# Minibinder replacements against molybdopterin-guanine dinucleotide biosynthesis protein B

The target is molybdopterin-guanine dinucleotide biosynthesis protein B from unclassified Deltaproteobacteria, or possibly one domain of it.

Target sequence: MSQEIPVLSIIGRQNSGKTTAVVNLVPLLKARGLTVATAKHTHHGYEMDTEGKDSWRHHQAGAAAVAVVGPTTGVLFIDRPADPLSTLRSGTAGAFDVILAEGFRSESYARVVCCPPGTSEPAEPRDATGAIALLVRECASEPTSPTPTFAADAAGFERLADLIVAWLGR

Starting binder: SKRFAALFVHKGKKDGDIIPLILKDKDGEELPVILRFKKKGNILTMRFEWYDENGKFMTLTIEKDLND

Modelled complex:
Amino acid sequence: MSQEIPVLSIIGRQNSGKTTAVVNLVPLLKARGLTVATAKHTHHGYEMDTEGKDSWRHHQAGAAAVAVVGPTTGVLFIDRPADPLSTLRSGTAGAFDVILAEGFRSESYARVVCCPPGTSEPAEPRDATGAIALLVRECASEPTSPTPTFAADAAGFERLADLIVAWLGR
Amino acid sequence: SKRFAALFVHKGKKDGDIIPLILKDKDGEELPVILRFKKKGNILTMRFEWYDENGKFMTLTIEKDLND
């Protein structure tokens, strides 16, 4: 049996940039040699929301598997490479190194918290429990927390990807 | 790459339940996946298991808080 794959939640309020963070991090982690799967939690029923759009965005970013989990049902997507030679070149073919979970706030995963625009504080103070990093947008204030804090921009996502690789022990 | 997909139901599943899934791509090619449930308190764990194109065992595990 393989070891349990680490899960890292990306949490925050609606429109806090969670999907943007996942979409930026997937290719950056892949560039660092990791195979990435994603999961998304939704409060809406599968038949009643736009889950295909978010799972499509995760897929377009390069996620090798996407699990969308609704209140009663879900959908699983799995990608297979069309070129078996690319699998041999990776040396870790088929293994996931990490799962980026968009949402799953109530679960006890380690987390990255997307703060509201203009602040370095999570919208919900309890979201900071278990946070390995904060993502901030349009914030002039210095962070008041010892938690590593990154701008939600290209340079910030590069540094966050480095932190995630270190968090994974790589 | 080929993208395989299937719907699954987790409502009403109990600790130890196992559901076979058949994911399909756009051409009808099939990928068998096993979904295993564990339930502890209000936490339902879903473990998806399959084999990749080289026969390597693959898993994806995610939890759901049933009170959420």
């Amino acid at each position: 049996m393989s070891q349990e794959i680490p899960v890292l939640s990306i949490i925050g309020r609606q429109n806090s940039g969670k999907t943007t963070a996942v979409v930026n991090l997937v290719p950056l982690l892949k560039a660092r040699g990791l195979t990435v799967a994603t999961a998304k939690h939704t409060h809406h029923g599968y038949e009643m929301d736009t889950e295909g759009k978010d799972s499509w965005r995760h897929h377009q970013a390069g996620a090798a598997a996407v699990a969308v989990v609704g209140p009663t049902t879900g959908v699983l997507f799995i990608d297979r490479p069309a070129d078996p030679l690319s699998t041999l070149r990776s040396g870790t073919a088929g293994a996931f190194d990490v799962i980026l979970a968009e949402g799953f706030r109530s679960e006890s995963y380690a987390r990255v918290v997307c703060c509201p625009p203009g602040t370095s504080e999570p919208a919900e103070p309890r979201d900071a429990t278990g946070a390995i990093a904060l993502l901030v947008r349009e914030c002039a204030s210095e962070p008041t927390s010892p938690t590593p804090t990154f701008a939600a921009d290209a340079a910030g996502f590069e540094r966050l990807a480095d932190l995630i690789v270190a968090w994974l022990g790589r | 790459s080929k993208r395989f997909a299937a719907l699954f139901v987790h409502k009403g599943k109990k600790d130890g339940d196992i559901i076979p899934l058949i994911l399909k791509d756009k051409d009808g090619e099939e990928l068998p996946v096993i979904l295993r449930f564990k339930k502890k308190g209000n936490i339902l764990t879903m473990r998806f298991e399959w084999y990749d194109e080289n026969g390597k065992f693959m898993t994806l595990t995610i939890e759901k808080d049933l009170n959420d």

All structures here are models, and every effect on binding is predicted from them rather than measured.

## L7Q + D65E

Predicted binding after L7Q + D65E: reduced, tentatively. In the starting design, the first parent, L7 on the binder's first strand rests against target Y46 and V75, while D65 on its fifth strand meets target S106 and E107. The candidate cannot be placed reliably, so neither replacement can be singled out.

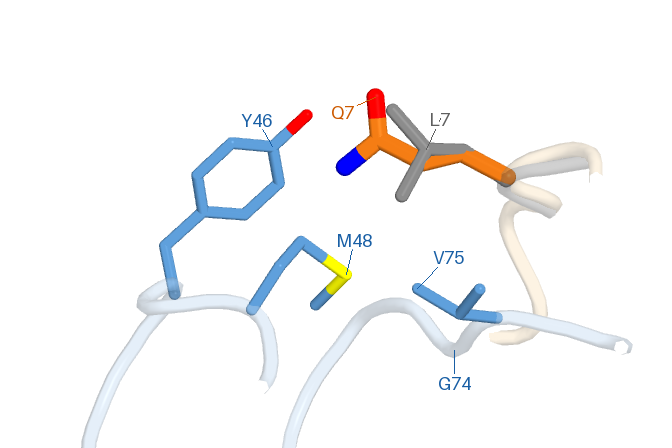
L7Q near target Y46 and V75, with the old side chain gray, the new one orange and target residues blue. Only one of the repeated predictions is pictured each time, with dashes for its possible hydrogen bonds; the description keeps to bonds found in a majority of the models.

## F4V + M58Q

F4V + M58Q may leave the binder less potent than the parent, the models suggest. F4, on the first strand, lies against target R80, and M58, on the fifth, covers target G94, A95 and F96. No dependable complex emerges. A lost ring or a polar amide on a nonpolar patch could each be responsible.

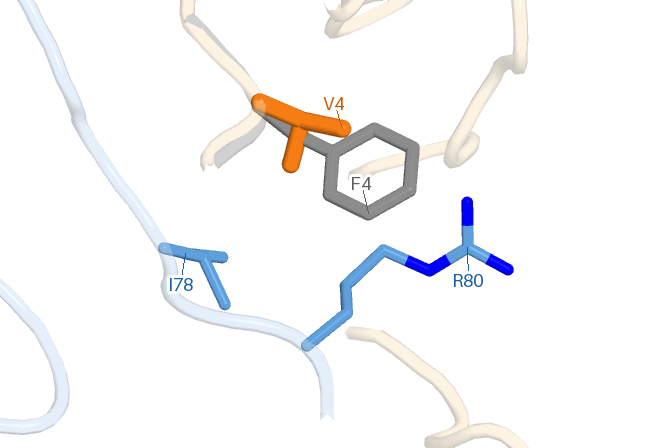
F4V beside target I78 and R80.

## K2T + M58R

Flagging K2T + M58R: probably looser than the parent, by prediction. The binder's K2 bonds to target R80 through its backbone, which threonine could also do. That makes the charge introduced near target F96 the likelier problem, though the candidate's placement is too uncertain to tell.

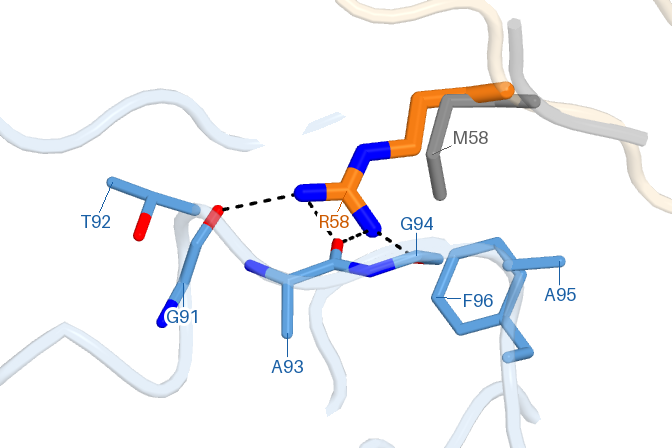
M58R near target G94, A95 and F96.

## F4Y

Predicted binding after F4Y: improved, tentatively. Like phenylalanine, Y4 pairs its backbone with target I78 and lies against target R80. The added hydroxyl may suit that charged neighbor, but no new hydrogen bond appears to explain the gain. This candidate becomes the parent.

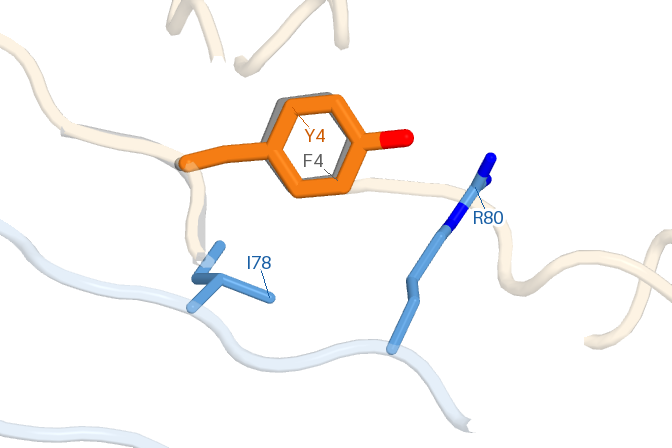
F4Y beside target I78 and R80.

## Y4I + F48V

Y4I + F48V is predicted to make the binder far less potent than the parent. It removes the ring against target R80 and another, on the binder's fourth strand, against target L76. The models settle on no clear binding mode, perhaps because smaller, branched side chains leave these surfaces poorly covered.

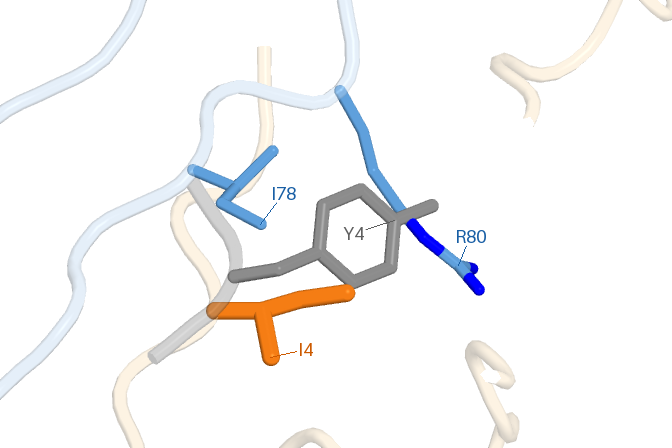
Y4I beside target I78 and R80.

## A6S + D52A

Flagging A6S + D52A: probably indistinguishable from the parent in predicted binding. S6 preserves the first strand's backbone bond to target L76, and binder position 52 only grazes the target with either side chain. Binder E53 shifts from target P81 and T87 toward R80. The parent stays.

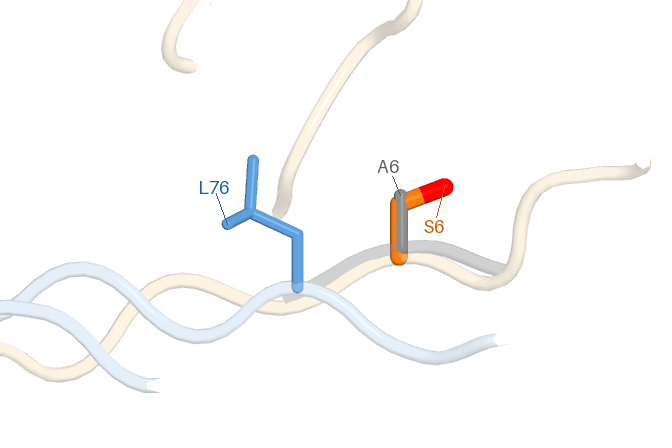
A6S beside target L76.

## E53D + K64I

Predicted binding after E53D + K64I: improved, tentatively. In a binder loop, D53 gives up glutamate's contacts with target P81 and T87 for a salt bridge to R80. On the fifth strand, I64 trades lysine's hydrogen bond to target H41 for packing against H41, V69 and F104, a largely nonpolar site. Either could help, and both carry forward.

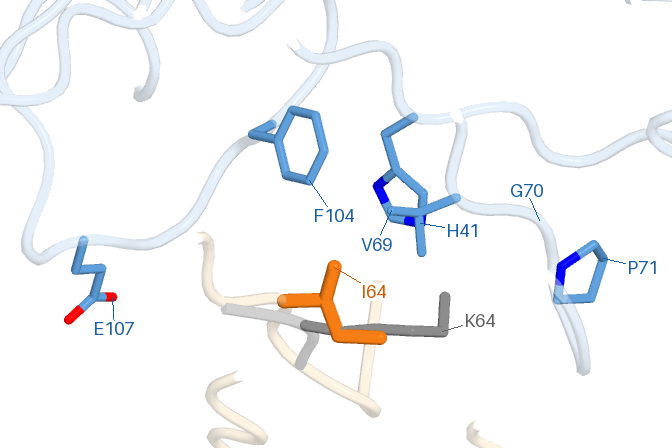
K64I among target H41, V69 and F104.

## K11E + M58I

K11E + M58I may make the binder more potent than the parent, according to the models. Loop residue E11 keeps lysine's backbone bond and packing with target T72, and I58 keeps methionine's contacts with target G94 and F96. Isoleucine offers a less flexible nonpolar surface, but the contacts give no clear reason for the gain. Both replacements stay.

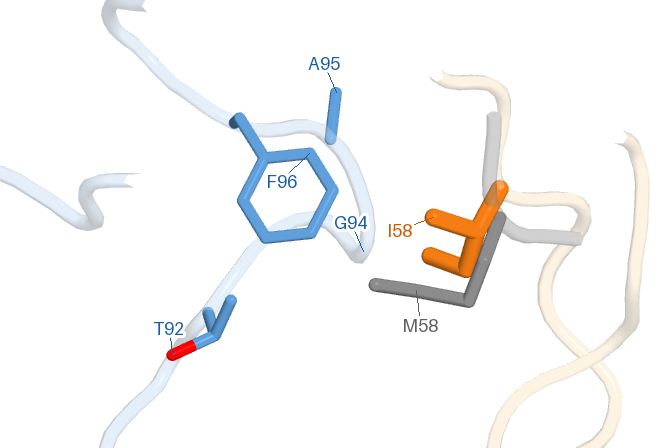
M58I near target G94, A95 and F96.

## R3Y + D53Y

Flagging R3Y + D53Y: probably looser than the parent, as modelled. On the first strand, Y3 retains arginine's contacts with target H59 and F77 and adds W56. Y53 abandons the salt bridge to target R80 and leans on P81 and P84. The added packing may not repay the loss of the charged side chains.

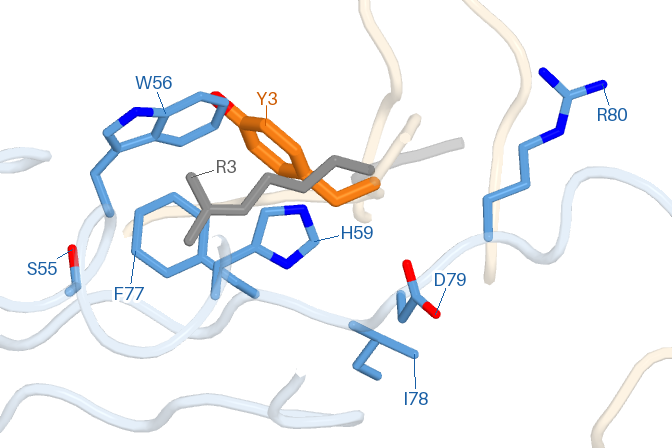
R3Y near target W56, H59 and F77.

## S1K + R3K

Predicted binding after S1K + R3K: sharply reduced, tentatively. At the binder's N-terminus, where serine hardly engages, K1 forms a salt bridge with target D79 but approaches the like-charged target K30. K3 still meets target H59 but loses F77, perhaps for want of arginine's flat guanidinium group. Repulsion and lost packing could both contribute.

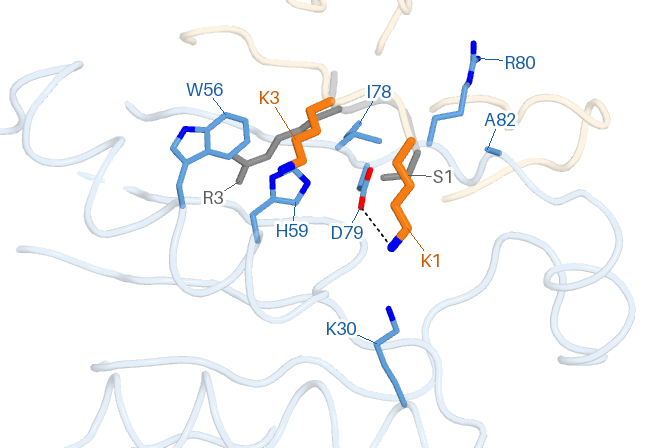
R3K and S1K near target K30, H59 and D79.

## F8I + F57I

F8I + F57I is expected to leave the binder far less potent than the parent. I8 keeps the first strand's backbone bond to target G74 and touches G74, V75 and L76, but neighboring binder residues lose contacts with target V75 and P71. A flat ring may fit better over the glycine. Binder position 57 has no lasting target contact, though its replacement could affect the fold.

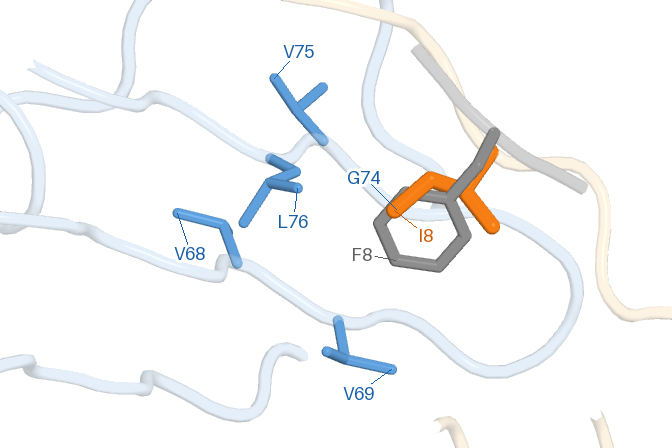
F8I near target G74, V75 and L76.

## F8S + E11H

Flagging F8S + E11H: probably much looser than the parent, by prediction. The complex becomes too uncertain to read. Serine removes the ring over target G74 and V75, a more plausible cause than histidine beside target T72, where both lysine and glutamate are accommodated.

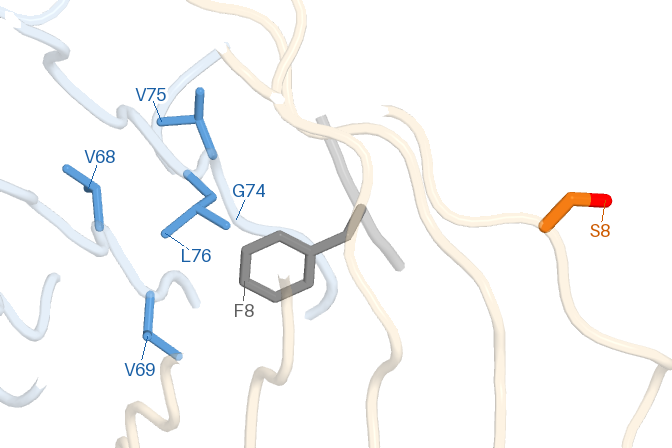
F8S near target G74, V75 and L76, with the candidate laid onto the parent's pose.

## L7T + I62L

Predicted binding after L7T + I62L: improved, tentatively. T7 only brushes target V75, which leucine packs against. On the fifth strand, L62 keeps target A39 and F104 but lets go of V7 and Y109. Thinner contacts do not explain the gain, although threonine's preference for strands or a better fit of L62 might. Both enter the parent.

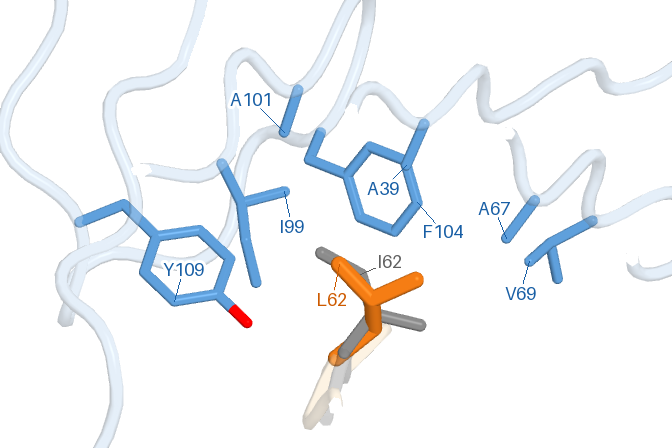
I62L near target A39, F104 and Y109.

## H10M + L23V

H10M + L23V may leave the binder about as potent as the parent in the models. Loop residue M10 loses histidine's hydrogen bond to the target G70 backbone but spreads along target V69 through T73. On the second strand, V23 withdraws from target L76 and I78. Gains and losses may cancel, and the parent stays.

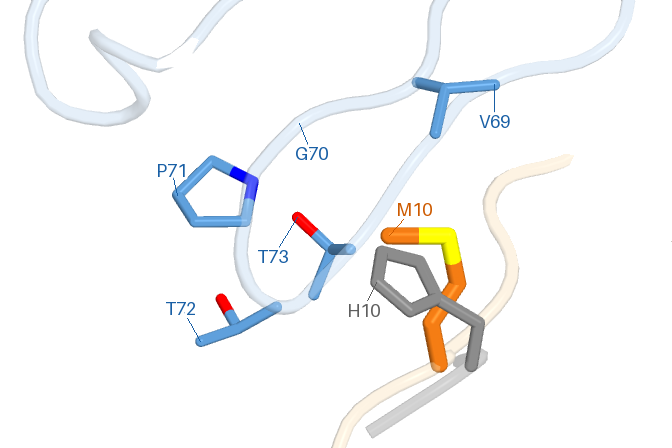
H10M along target V69, G70, P71, T72 and T73.

## K2H + L62A

Flagging K2H + L62A: probably much looser than the parent, as computed. H2 keeps the backbone bond to target R80. A62 still touches target F104 but no longer reaches A39, and adjacent binder residues lose hydrogen bonds to target E4 and S108. An underfilled nonpolar site is the likelier cause.

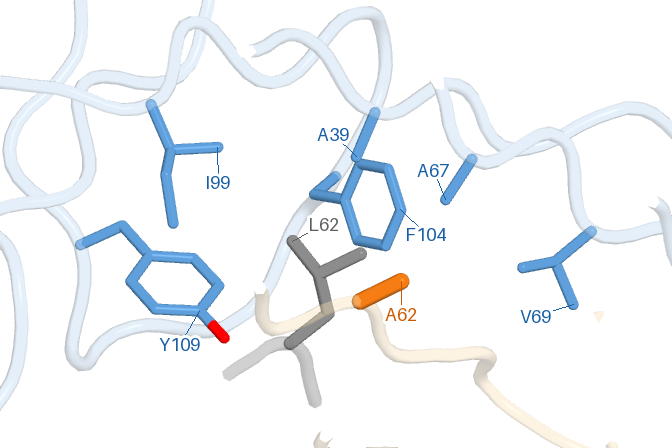
L62A near target A39 and F104.

## S1L + Y51G

Predicted binding after S1L + Y51G: reduced, tentatively. L1 gains packing on target P81, which serine only skims, and G51 keeps the backbone bond to target R80. The contacts do not explain the decline, but glycine may destabilize the binder's fourth strand.

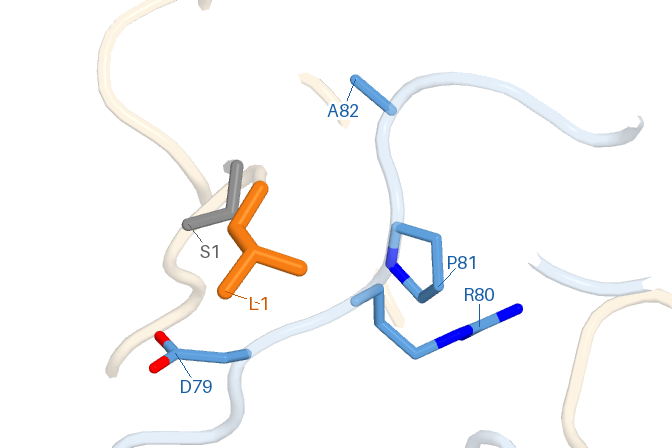
S1L near target R80, P81 and A82.

## P20K + N54Q

P20K + N54Q may make the binder more potent than the parent, the models indicate. In a binder loop, the longer Q54 reaches target T87 and L88, where asparagine only grazes T87. Position 20 makes no regular target contact, but removing proline may help the binder's second strand. The gain comes despite binder D53 losing its salt bridge to target R80. Both replacements are kept.

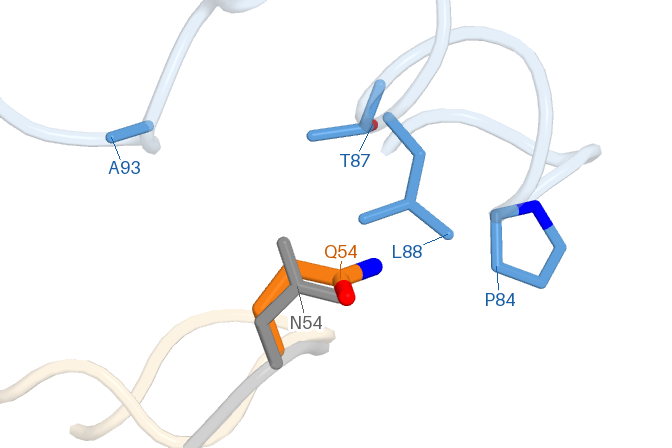
N54Q near target T87 and L88.

## V9N + H10L

Flagging V9N + H10L: probably much looser than the parent, by prediction. N9, like valine, scarcely meets the target, but is less suited to a strand. L10 loses the hydrogen bond to target G70 and the packing on T73, without methionine's wider reach. Binder E11 also loses its backbone bond to target T72, suggesting that the pairing frays here.

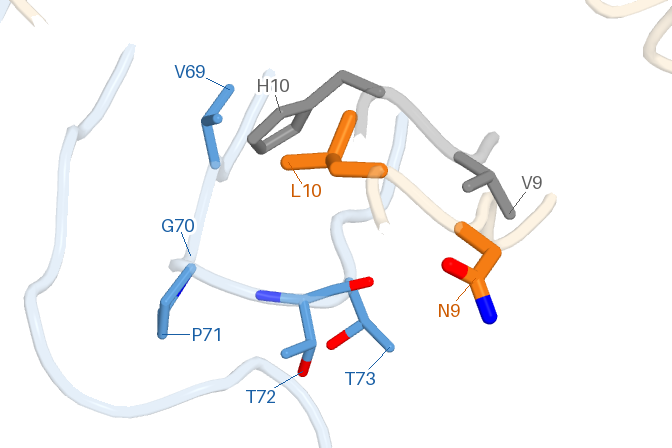
H10L and V9N near target G70, T72 and T73.

## A6I + I58S

A6I + I58S is predicted to weaken binding greatly relative to the parent. I6 keeps the backbone bond to target L76. S58 exchanges packing on target G94, A95 and F96 for a hydrogen bond to the G94 backbone, and binder L60 loses target I99. Uncovering this nonpolar patch probably matters, though the bulkier I6 may contribute.

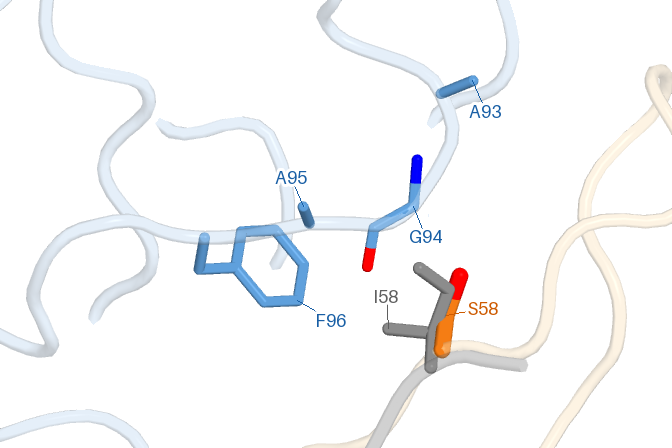
I58S near target G94, A95 and F96.

## The resulting design and what the target favors

The best design carries F4Y + L7T + K11E + P20K + E53D + N54Q + M58I + I62L + K64I. It is predicted to bind far better than the starting binder, with a confidently modelled interface.

Final binder: SKRYAATFVHEGKKDGDIIKLILKDKDGEELPVILRFKKKGNILTMRFEWYDDQGKFITLTLEIDLND

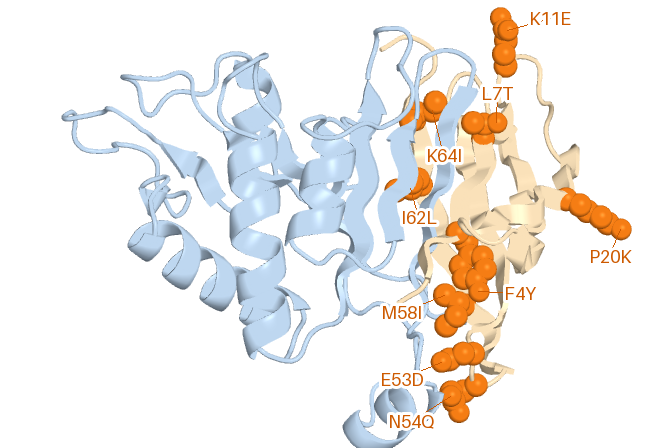
The whole final complex, with the target pale blue, the binder pale orange and side chains that differ from the start as orange spheres.

The predictions favor a first strand whose backbone, at binder positions 2, 4, 6 and 8, pairs with target R80, I78, L76 and G74, continuing to T72 through binder residues 10 and 11. Along it they favor tyrosine at 4 against target R80, phenylalanine at 8 over target G74 and V75, and arginine at 3, which in the final model lies on target H59 and F77 and forms a salt bridge with D49. Binder position 10 appears to need histidine's hydrogen bond or methionine's reach.

The fifth strand supplies the other main surface. The models favor substantial nonpolar side chains there: I58 on target G94 to F96, L60 on target I99, L62 on target A39 and F104, and I64 on target H41, V69 and F104. Between the two surfaces, binder F48 and W50 cover target L76, I78 and F96, while at the rim binder Q54 reaches target T87 and L88.

The predictions disfavor polar or charged residues at binder position 58, alanine at 62, and loss of the rings at 4 and 8. Every candidate with one of those changes is predicted to bind more weakly. Each also carries a second replacement, however, so these preferences are inferences, and only F4Y is tested alone.